# An antibody Fv against an HTH cro/C1-type protein

A phenylalanine on a helix near the target's C-terminus lies against side chains from both chains of the starting antibody. The target is an HTH cro/C1-type domain-containing protein from Bacillota. All structures and outcomes here are a structural model's predictions, plausible but untested by experiment.

Target sequence: MSTVDKIKDLCISKDITPTELERILGFGKGVIRNWDKVSPTSDKLKRVADYFNVTTDYLLGRSDQSKIVYDEELTEDEKTAVKAFLDTFRKMKKSK

Starting Fv: VH: QVQLVQSGAELKKPGSSVKVSCKASGYTSSVRVINWVKQAPGQGLEWIGRIFLKNGYTHYNQDFKDKATLTVDKSTNTAYMELSSLRSEDTAVYYCARQFLRSLFDWGQGTLVTVSS VL: DIQMTQSPSTLSASVGDRVTITCKASENIMIFLSWYQQKPGKAPKLLIYGATILQTGVPSRFSGSGSGTDFTLTISSLQPDDFATYYCGQMDNDLTTFGQGTKVEVK

This is the structural model for those sequences.
Amino acid sequence: MSTVDKIKDLCISKDITPTELERILGFGKGVIRNWDKVSPTSDKLKRVADYFNVTTDYLLGRSDQSKIVYDEELTEDEKTAVKAFLDTFRKMKKSK
Amino acid sequence: QVQLVQSGAELKKPGSSVKVSCKASGYTSSVRVINWVKQAPGQGLEWIGRIFLKNGYTHYNQDFKDKATLTVDKSTNTAYMELSSLRSEDTAVYYCARQFLRSLFDWGQGTLVTVSS
Amino acid sequence: DIQMTQSPSTLSASVGDRVTITCKASENIMIFLSWYQQKPGKAPKLLIYGATILQTGVPSRFSGSGSGTDFTLTISSLQPDDFATYYCGQMDNDLTTFGQGTKVEVK
Repeated sequence: MSTVDKIKDLCISKDITPTELERILGFGKGVIRNWDKVSPTSDKLKRVADYFNVTTDYLLGRSDQSKIVYDEELTEDEKTAVKAFLDTFRKMKKSK
Repeated sequence: QVQLVQSGAELKKPGSSVKVSCKASGYTSSVRVINWVKQAPGQGLEWIGRIFLKNGYTHYNQDFKDKATLTVDKSTNTAYMELSSLRSEDTAVYYCARQFLRSLFDWGQGTLVTVSS
Repeated sequence: DIQMTQSPSTLSASVGDRVTITCKASENIMIFLSWYQQKPGKAPKLLIYGATILQTGVPSRFSGSGSGTDFTLTISSLQPDDFATYYCGQMDNDLTTFGQGTKVEVK
């Protein structure tokens, strides 16, 4: 998975969009979505990692840590829906 | 299960304001973002905006930026929408809805606001 | 702004018919599309999220397909309870937009 794909998955788990993340972090619109083409600065990458409480190594694919972070406040039905949604999103990305 | 209960119907005169409430009950620990939607008589759904209950952060449809104000009372799990300077075209049913997985999973029953001279 | 164009606006159908409603986004919204059902005097009800995922309690005759810009809601065999208005809605960015709706009515 690319860095942008990982960030999209993290956004889904926190019910925000990449555009909302950019606004929260004070980035320009479309900055994060362009990171498949233009490498992020280390400062911006760190701020994304800090927001999600993950490592920059994870975002860069240098760590083999694969982790779905369920919010423990979700019901069992909601946790099942999160898994279905992420699986569907991943399948869509693979078929492209 | 989450239930959203809205305040009752309102009959208002032009130029006045109205504040509609939306109280979350049931399993509310996962209620994080409330959206507001307008439906004028015989018309479709029109998104007004959303509010994040944790920090009060908001997004507005530009068409409603000067019409609607969204607020939240975190202690009661209640979101509010205030409509100002009411006009006849503000007559509509207003819905609140819980956002989850980029969709509106749970909807309030709707609040009819009628603006009439 | 992402515009959602829904077709048809009105559809006359009989019980047992296969009903197809389409929704087209003005730009790629991936899978961030939902389908809602609304009956007169009632709040909308979520049918499908993530373009294809059936909400709990929704009958299996409902299905969603598509990704990107072109999406379809299908009712395999229309039942009396399915006469209603259907909306698509998108949440790919920090704005939300709905299609204009499709009224499914008795032929």

Antibody residues are marked VH or VL and numbered sequentially along each chain; unmarked residues belong to the target. The phenylalanine is F85, which forms a hydrophobic face with A81, V82, F89 and M92. The site also includes a more polar stretch containing D15, T17, T19, E20 and R23. Each mutant is made from, and compared with, the best design so far: the incumbent.

## The loops facing the polar stretch

Q: What happens when VL D92G removes a side chain from CDR-L3?

A: The mutant ranks about the same, and the starting design stays. The aspartate only grazes T17, and glycine makes no lasting contact. Although contacts shift elsewhere, this side chain appears dispensable.

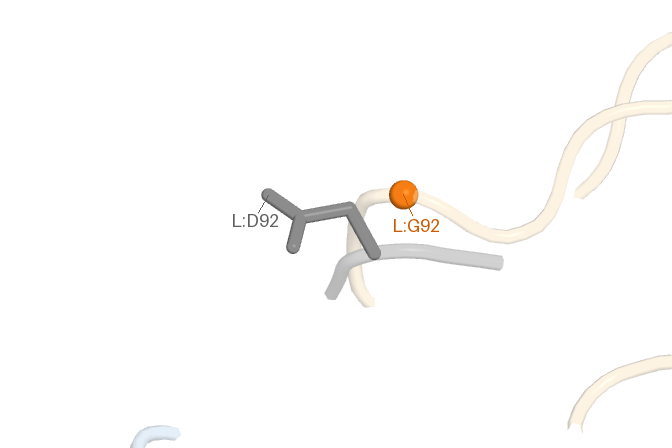
VL D92G, with no target residue near enough to draw; close-ups show old side chains in gray, new ones in orange and target residues in blue. In every panel, a dashed line is a polar contact in that particular model; the text counts only contacts that most of the models share.

Q: How does VH R102Q fare in CDR-H3?

A: It ranks better and becomes the incumbent. Arginine hydrogen-bonds to D15 through its own backbone, bonds to the backbone of I16, and touches T17 and F85. Glutamine keeps only the T17 contact. Meanwhile VH F100 reaches D15, and VL M30 trades F89 for K8. The contacts do not readily explain the gain, though a smaller, neutral residue may let its neighbours settle.

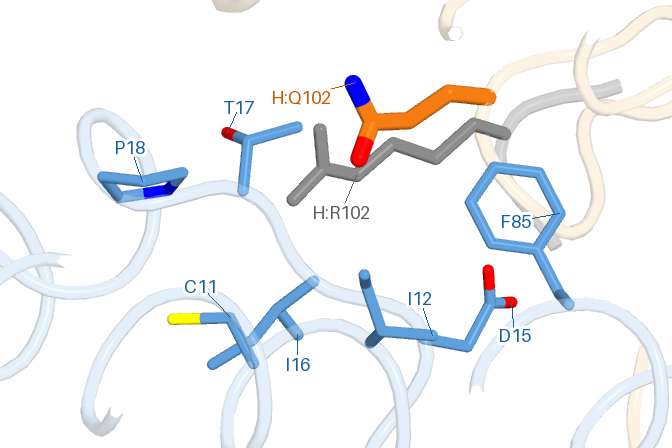
VH R102Q among target I12, D15, I16, T17 and F85.

Q: What does VH Y57R do in CDR-H2?

A: The modelled interface deteriorates sharply, and the change is dropped. Tyrosine rests against R23, whereas arginine finds no stable partner and the pose shifts. An aromatic ring probably suits the positively charged R23 better than another cation does.

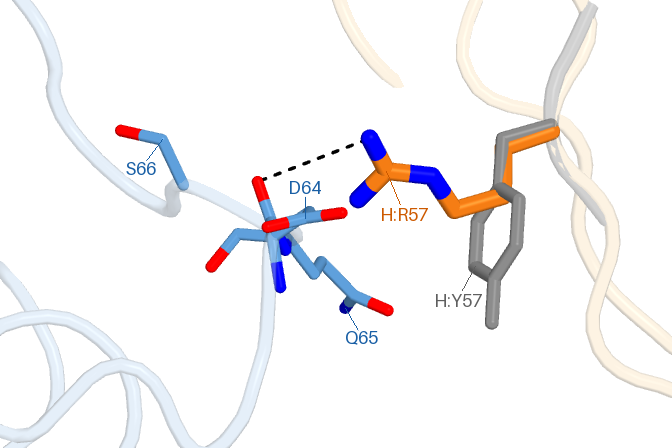
VH Y57R, with the old binder laid onto the new pose, near target D64, Q65 and S66.

Q: What follows when VL N93D adds a charge to CDR-L3?

A: This mutant outperforms the incumbent in silico and replaces it. Asparagine hydrogen-bonds to the side chain and backbone of T19 and touches R33. Aspartate keeps those bonds, adds another to T17 and forms a salt bridge with R33. It likely gains by supplying a complementary charge in nearly the same shape.

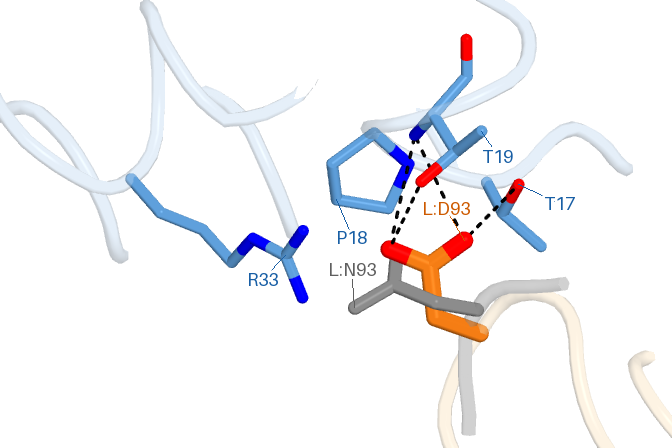
VL N93D beside target T17, P18, T19 and R33.

Q: And the neighbouring change, VL D94Y?

A: It ranks worse and is set aside. In the incumbent, the aspartate forms a salt bridge with K29. Tyrosine merely brushes T19 and R23, and VL D93 loses its bond to T17. The ring seems a poor exchange for the charge pair.

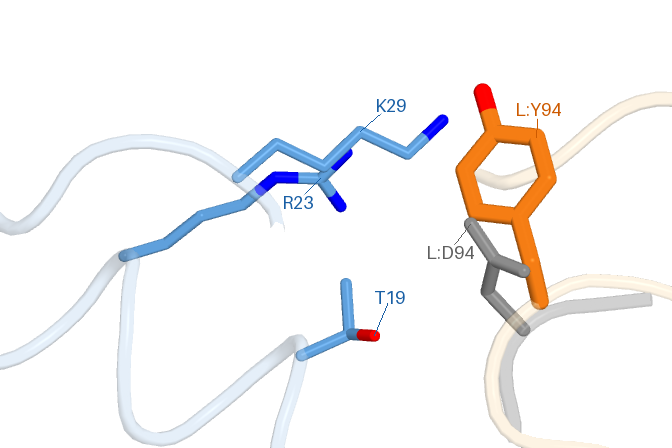
VL D94Y with target T19, R23 and K29.

## CDR-L1, CDR-L3 and CDR-H1

Q: How does CDR-L1 respond to VL M30D?

A: The ranking holds level, so methionine stays. It lies against K8 and M92. Aspartate forms salt bridges with K8 and K93 and touches F89 and M92, while VH S29 loses its bond to the E73 backbone. The cost of taking charges out of water may offset the new pairs.

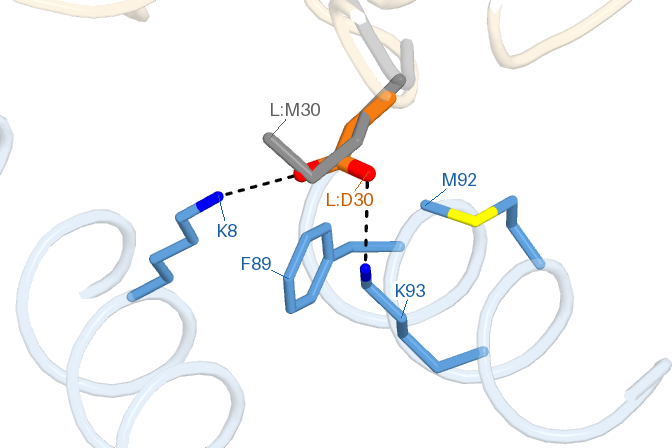
VL M30D among target K8, F89, M92 and K93.

Q: What comes of VL D93T, back in CDR-L3?

A: The mutant underperforms in silico, and aspartate is retained. The hydrogen bonds to T17 and T19 disappear, and the R33 salt bridge gives way to a glancing touch. Threonine is polar, but apparently lacks the charge and geometry for this network.

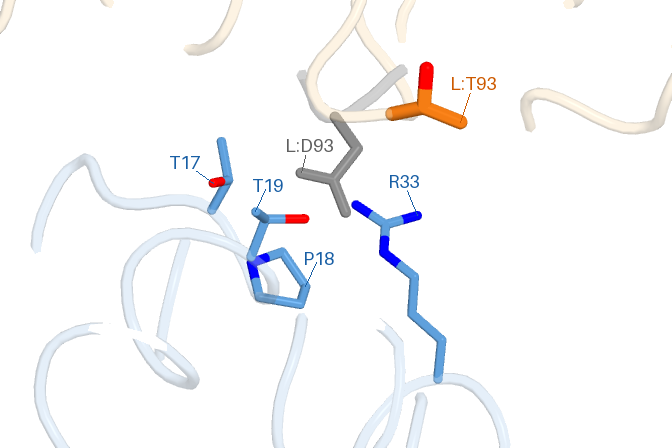
VL D93T beside target T17, T19 and R33.

Q: What is the effect of VH S30T in CDR-H1?

A: There is little difference, and the incumbent stands. Serine hydrogen-bonds to E78, while threonine only skims E73. Neighbouring contacts with E73 and T75 also lapse, which suggests that this edge contributes little.

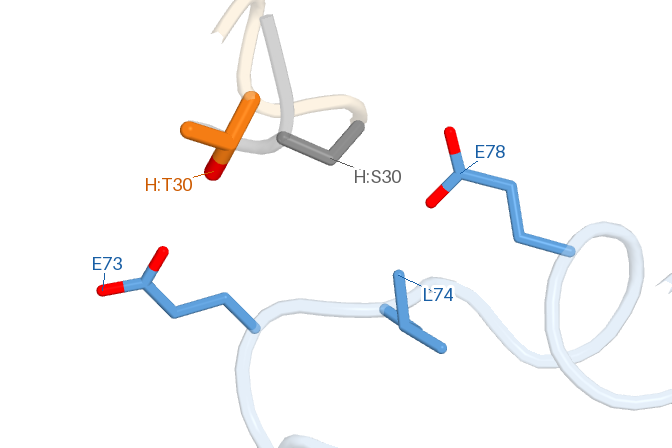
VH S30T near target E73, L74 and E78.

## The central loops and CDR-H2

Q: Where does VH F100N, in CDR-H3, rank?

A: It ranks far worse and is discarded. Phenylalanine nestles against D15, E78 and V82. With asparagine, the model cannot place the antibody reliably, so no new contacts can be read. The large hydrophobic ring probably helps anchor the complex.

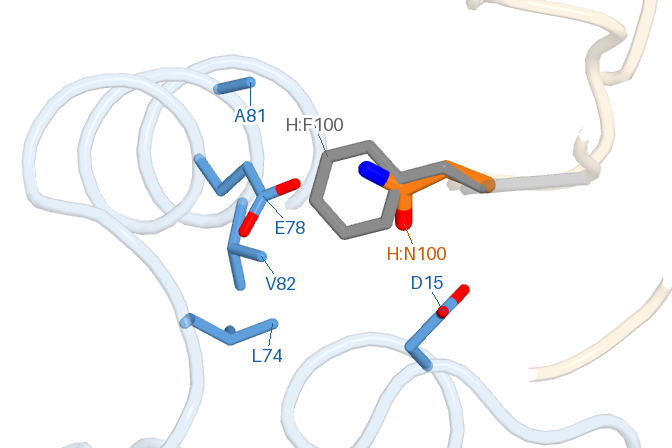
VH F100N laid onto the earlier design's pose, with target D15, L74, E78, A81 and V82.

Q: How does VH Y57R fare now that the incumbent carries VL D93?

A: It again ranks worse, and tyrosine stays. This time arginine touches R23 and forms a salt bridge with E20, but VH R32 loses its own bridge to E20 and pairs with D71. Repulsion from the nearby R23 is a plausible cost, consistent with the earlier result.

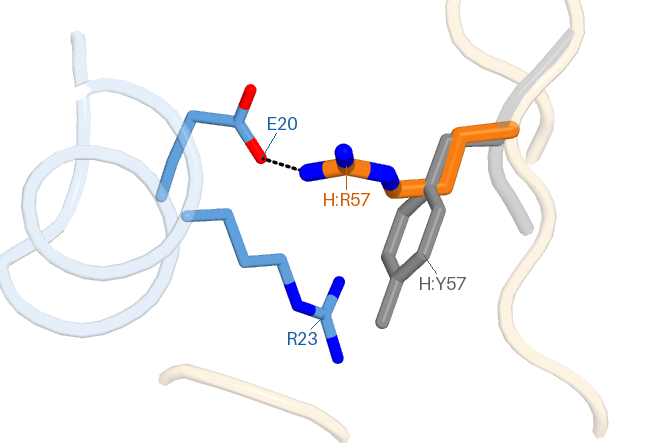
VH Y57R beside target E20 and R23.

Q: What happens when VL D93Y puts a ring into CDR-L3?

A: The modelled interface deteriorates, so the change is not kept. Tyrosine leans on P18 and R33 but gives up the salt bridge and the bonds to T17 and T19. As with threonine, the result points to a preference for a compact carboxylate.

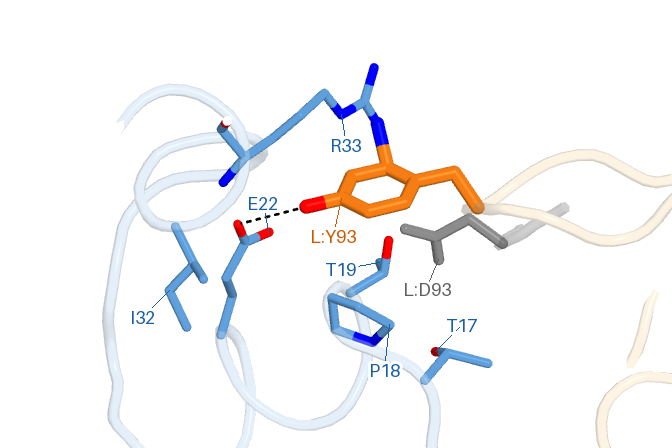
VL D93Y among target T17, P18, T19 and R33.

Q: What does VH L101Y do in CDR-H3?

A: It underperforms in silico by a wide margin, and leucine remains. Leucine fits against A81, V82 and F85. Tyrosine loses A81 but keeps the others, and adds hydrogen bonds to the backbones of I12, S13 and D15. These contacts do not explain so large a fall; the bulkier, more polar side chain may strain the fit.

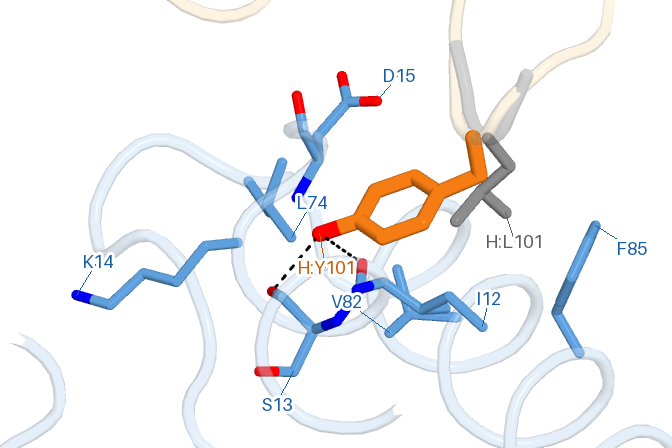
VH L101Y with target I12, S13, D15, V82 and F85.

Q: How does VH N55D compare, in CDR-H2?

A: The modelled interface improves, and this mutant becomes the incumbent. Asparagine has no consistent target partner, whereas aspartate forms a salt bridge with R23. No other contact changes, so charge complementarity is the likely reason.

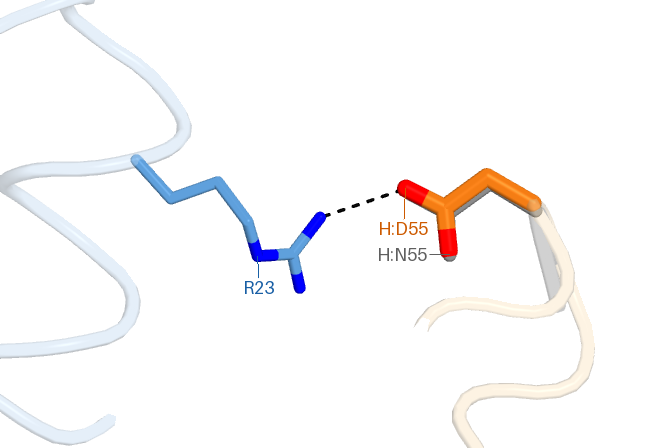
VH N55D beside target R23.

## The hydrophobic helix and its surroundings

Q: What results from shortening a CDR-L1 side chain with VL I31V?

A: The mutant roughly ties with the incumbent, which stays. Valine touches F85, T88, F89 and M92 just as isoleucine does, and VL F32 gains contact with F89. Either branched hydrophobic residue seems adequate.

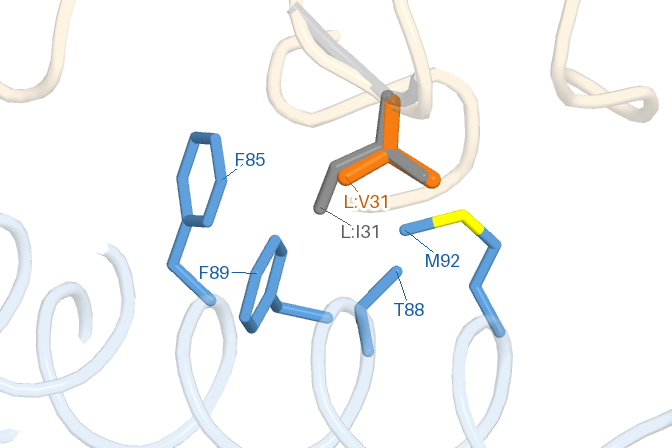
VL I31V against target F85, T88, F89 and M92.

Q: What about VH S30N, in CDR-H1?

A: The ranking is essentially unchanged, and serine is kept. Like threonine, asparagine gives up the E78 hydrogen bond and scarcely reaches E73. Both mutants suggest that this bond matters little.

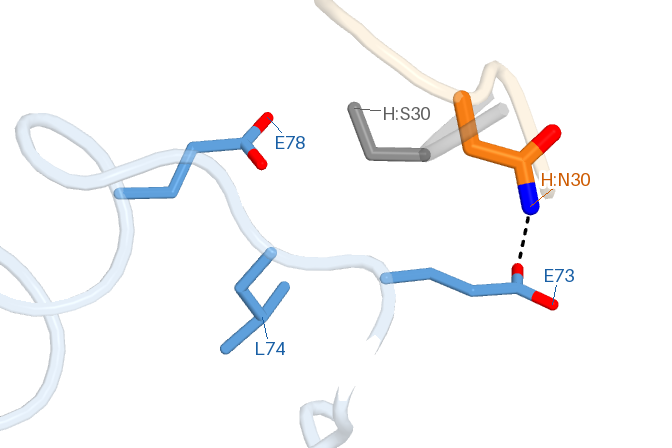
VH S30N near target E73, L74 and E78.

Q: How does CDR-H3 respond to VH Q102L?

A: This mutant ranks worse, leaving glutamine in place. Both side chains touch T17, but with leucine VL F32 trades I12 for F89 and VL D94 loses T19. Since glutamine outranks both arginine and leucine, the position may prefer a polar but uncharged residue.

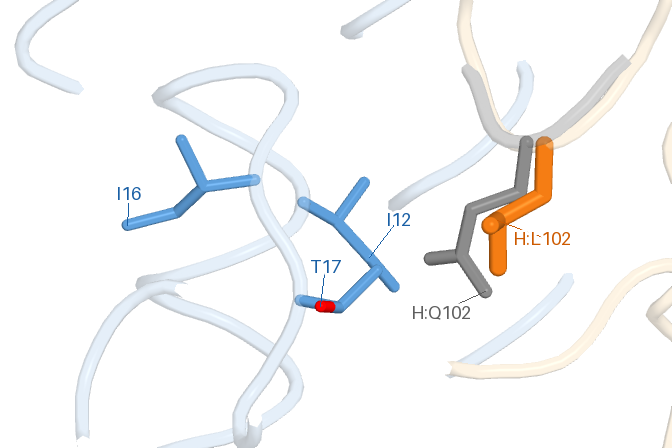
VH Q102L with target I12, I16 and T17.

Q: What is the effect of VL F32T in CDR-L1?

A: It underperforms in silico and is dropped. Phenylalanine spans I12 and F85, which lie on different helices, while threonine holds no lasting contact. The smaller side chain is presumably too short to reach them.

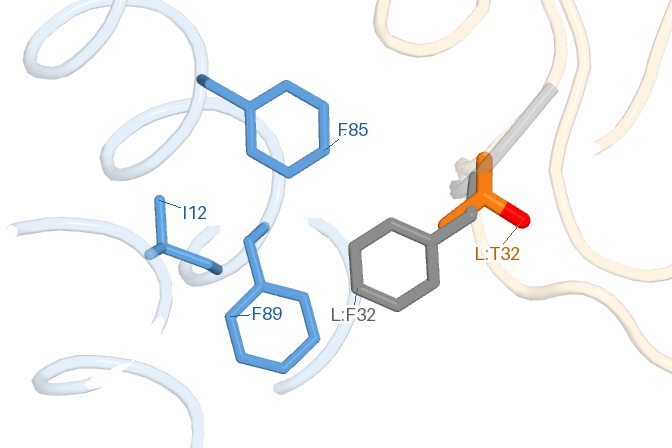
VL F32T among target I12, F85 and F89.

Q: What happens with VL T52P in CDR-L2?

A: It makes no clear difference, and the incumbent stands. Threonine just grazes T88 and proline sits more fully against it, but the closer contact seems to add little.

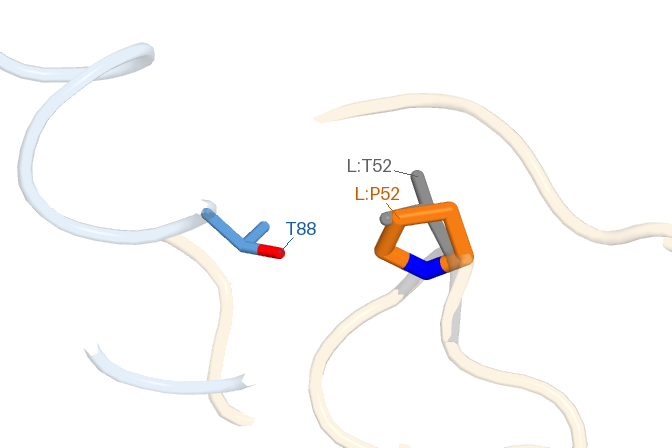
VL T52P beside target T88.

## The whole interface

The best design carries VH R102Q, VL N93D and VH N55D. It ranks far better than the start, and its interface is predicted with confidence.

Final Fv: VH: QVQLVQSGAELKKPGSSVKVSCKASGYTSSVRVINWVKQAPGQGLEWIGRIFLKDGYTHYNQDFKDKATLTVDKSTNTAYMELSSLRSEDTAVYYCARQFLQSLFDWGQGTLVTVSS VL: DIQMTQSPSTLSASVGDRVTITCKASENIMIFLSWYQQKPGKAPKLLIYGATILQTGVPSRFSGSGSGTDFTLTISSLQPDDFATYYCGQMDDDLTTFGQGTKVEVK

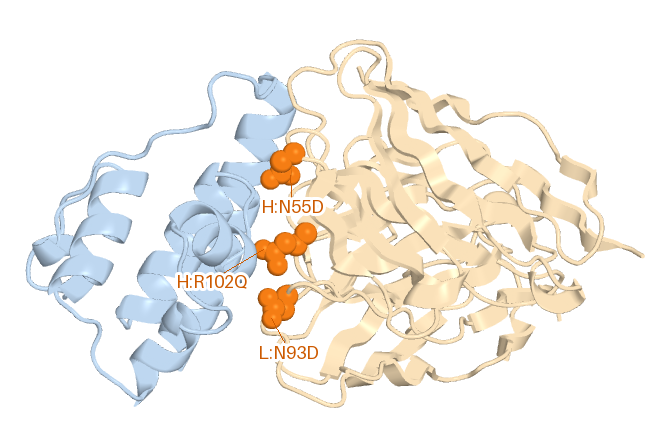
The final complex, with the target in pale blue, the binder in pale orange and side chains that differ from the start as orange spheres.

## What this target wants

On the helix around V82 and F85, the predictions favor hydrophobic side chains: phenylalanine at VH 100 and VL 32, leucine at VH 101, and isoleucine or valine at VL 31.

On the polar surface, they favor aspartates facing positive charges: VL D93 with R33, VL D94 with K29 and VH D55 with R23. VL D93 also hydrogen-bonds to T19. Tyrosine at VH 57 suits R23, and glutamine is the best residue tried at VH 102, beside T17.

The predictions argue against small polar replacements for VH F100 or VL F32, tyrosine at VH 101, arginine at VH 57, and giving up the carboxylates at VL 93 and 94. VH 30 and VL 30, 52 and 92 tolerate the changes tried, without gain. New hydrogen bonds or salt bridges alone do not guarantee stronger predicted binding.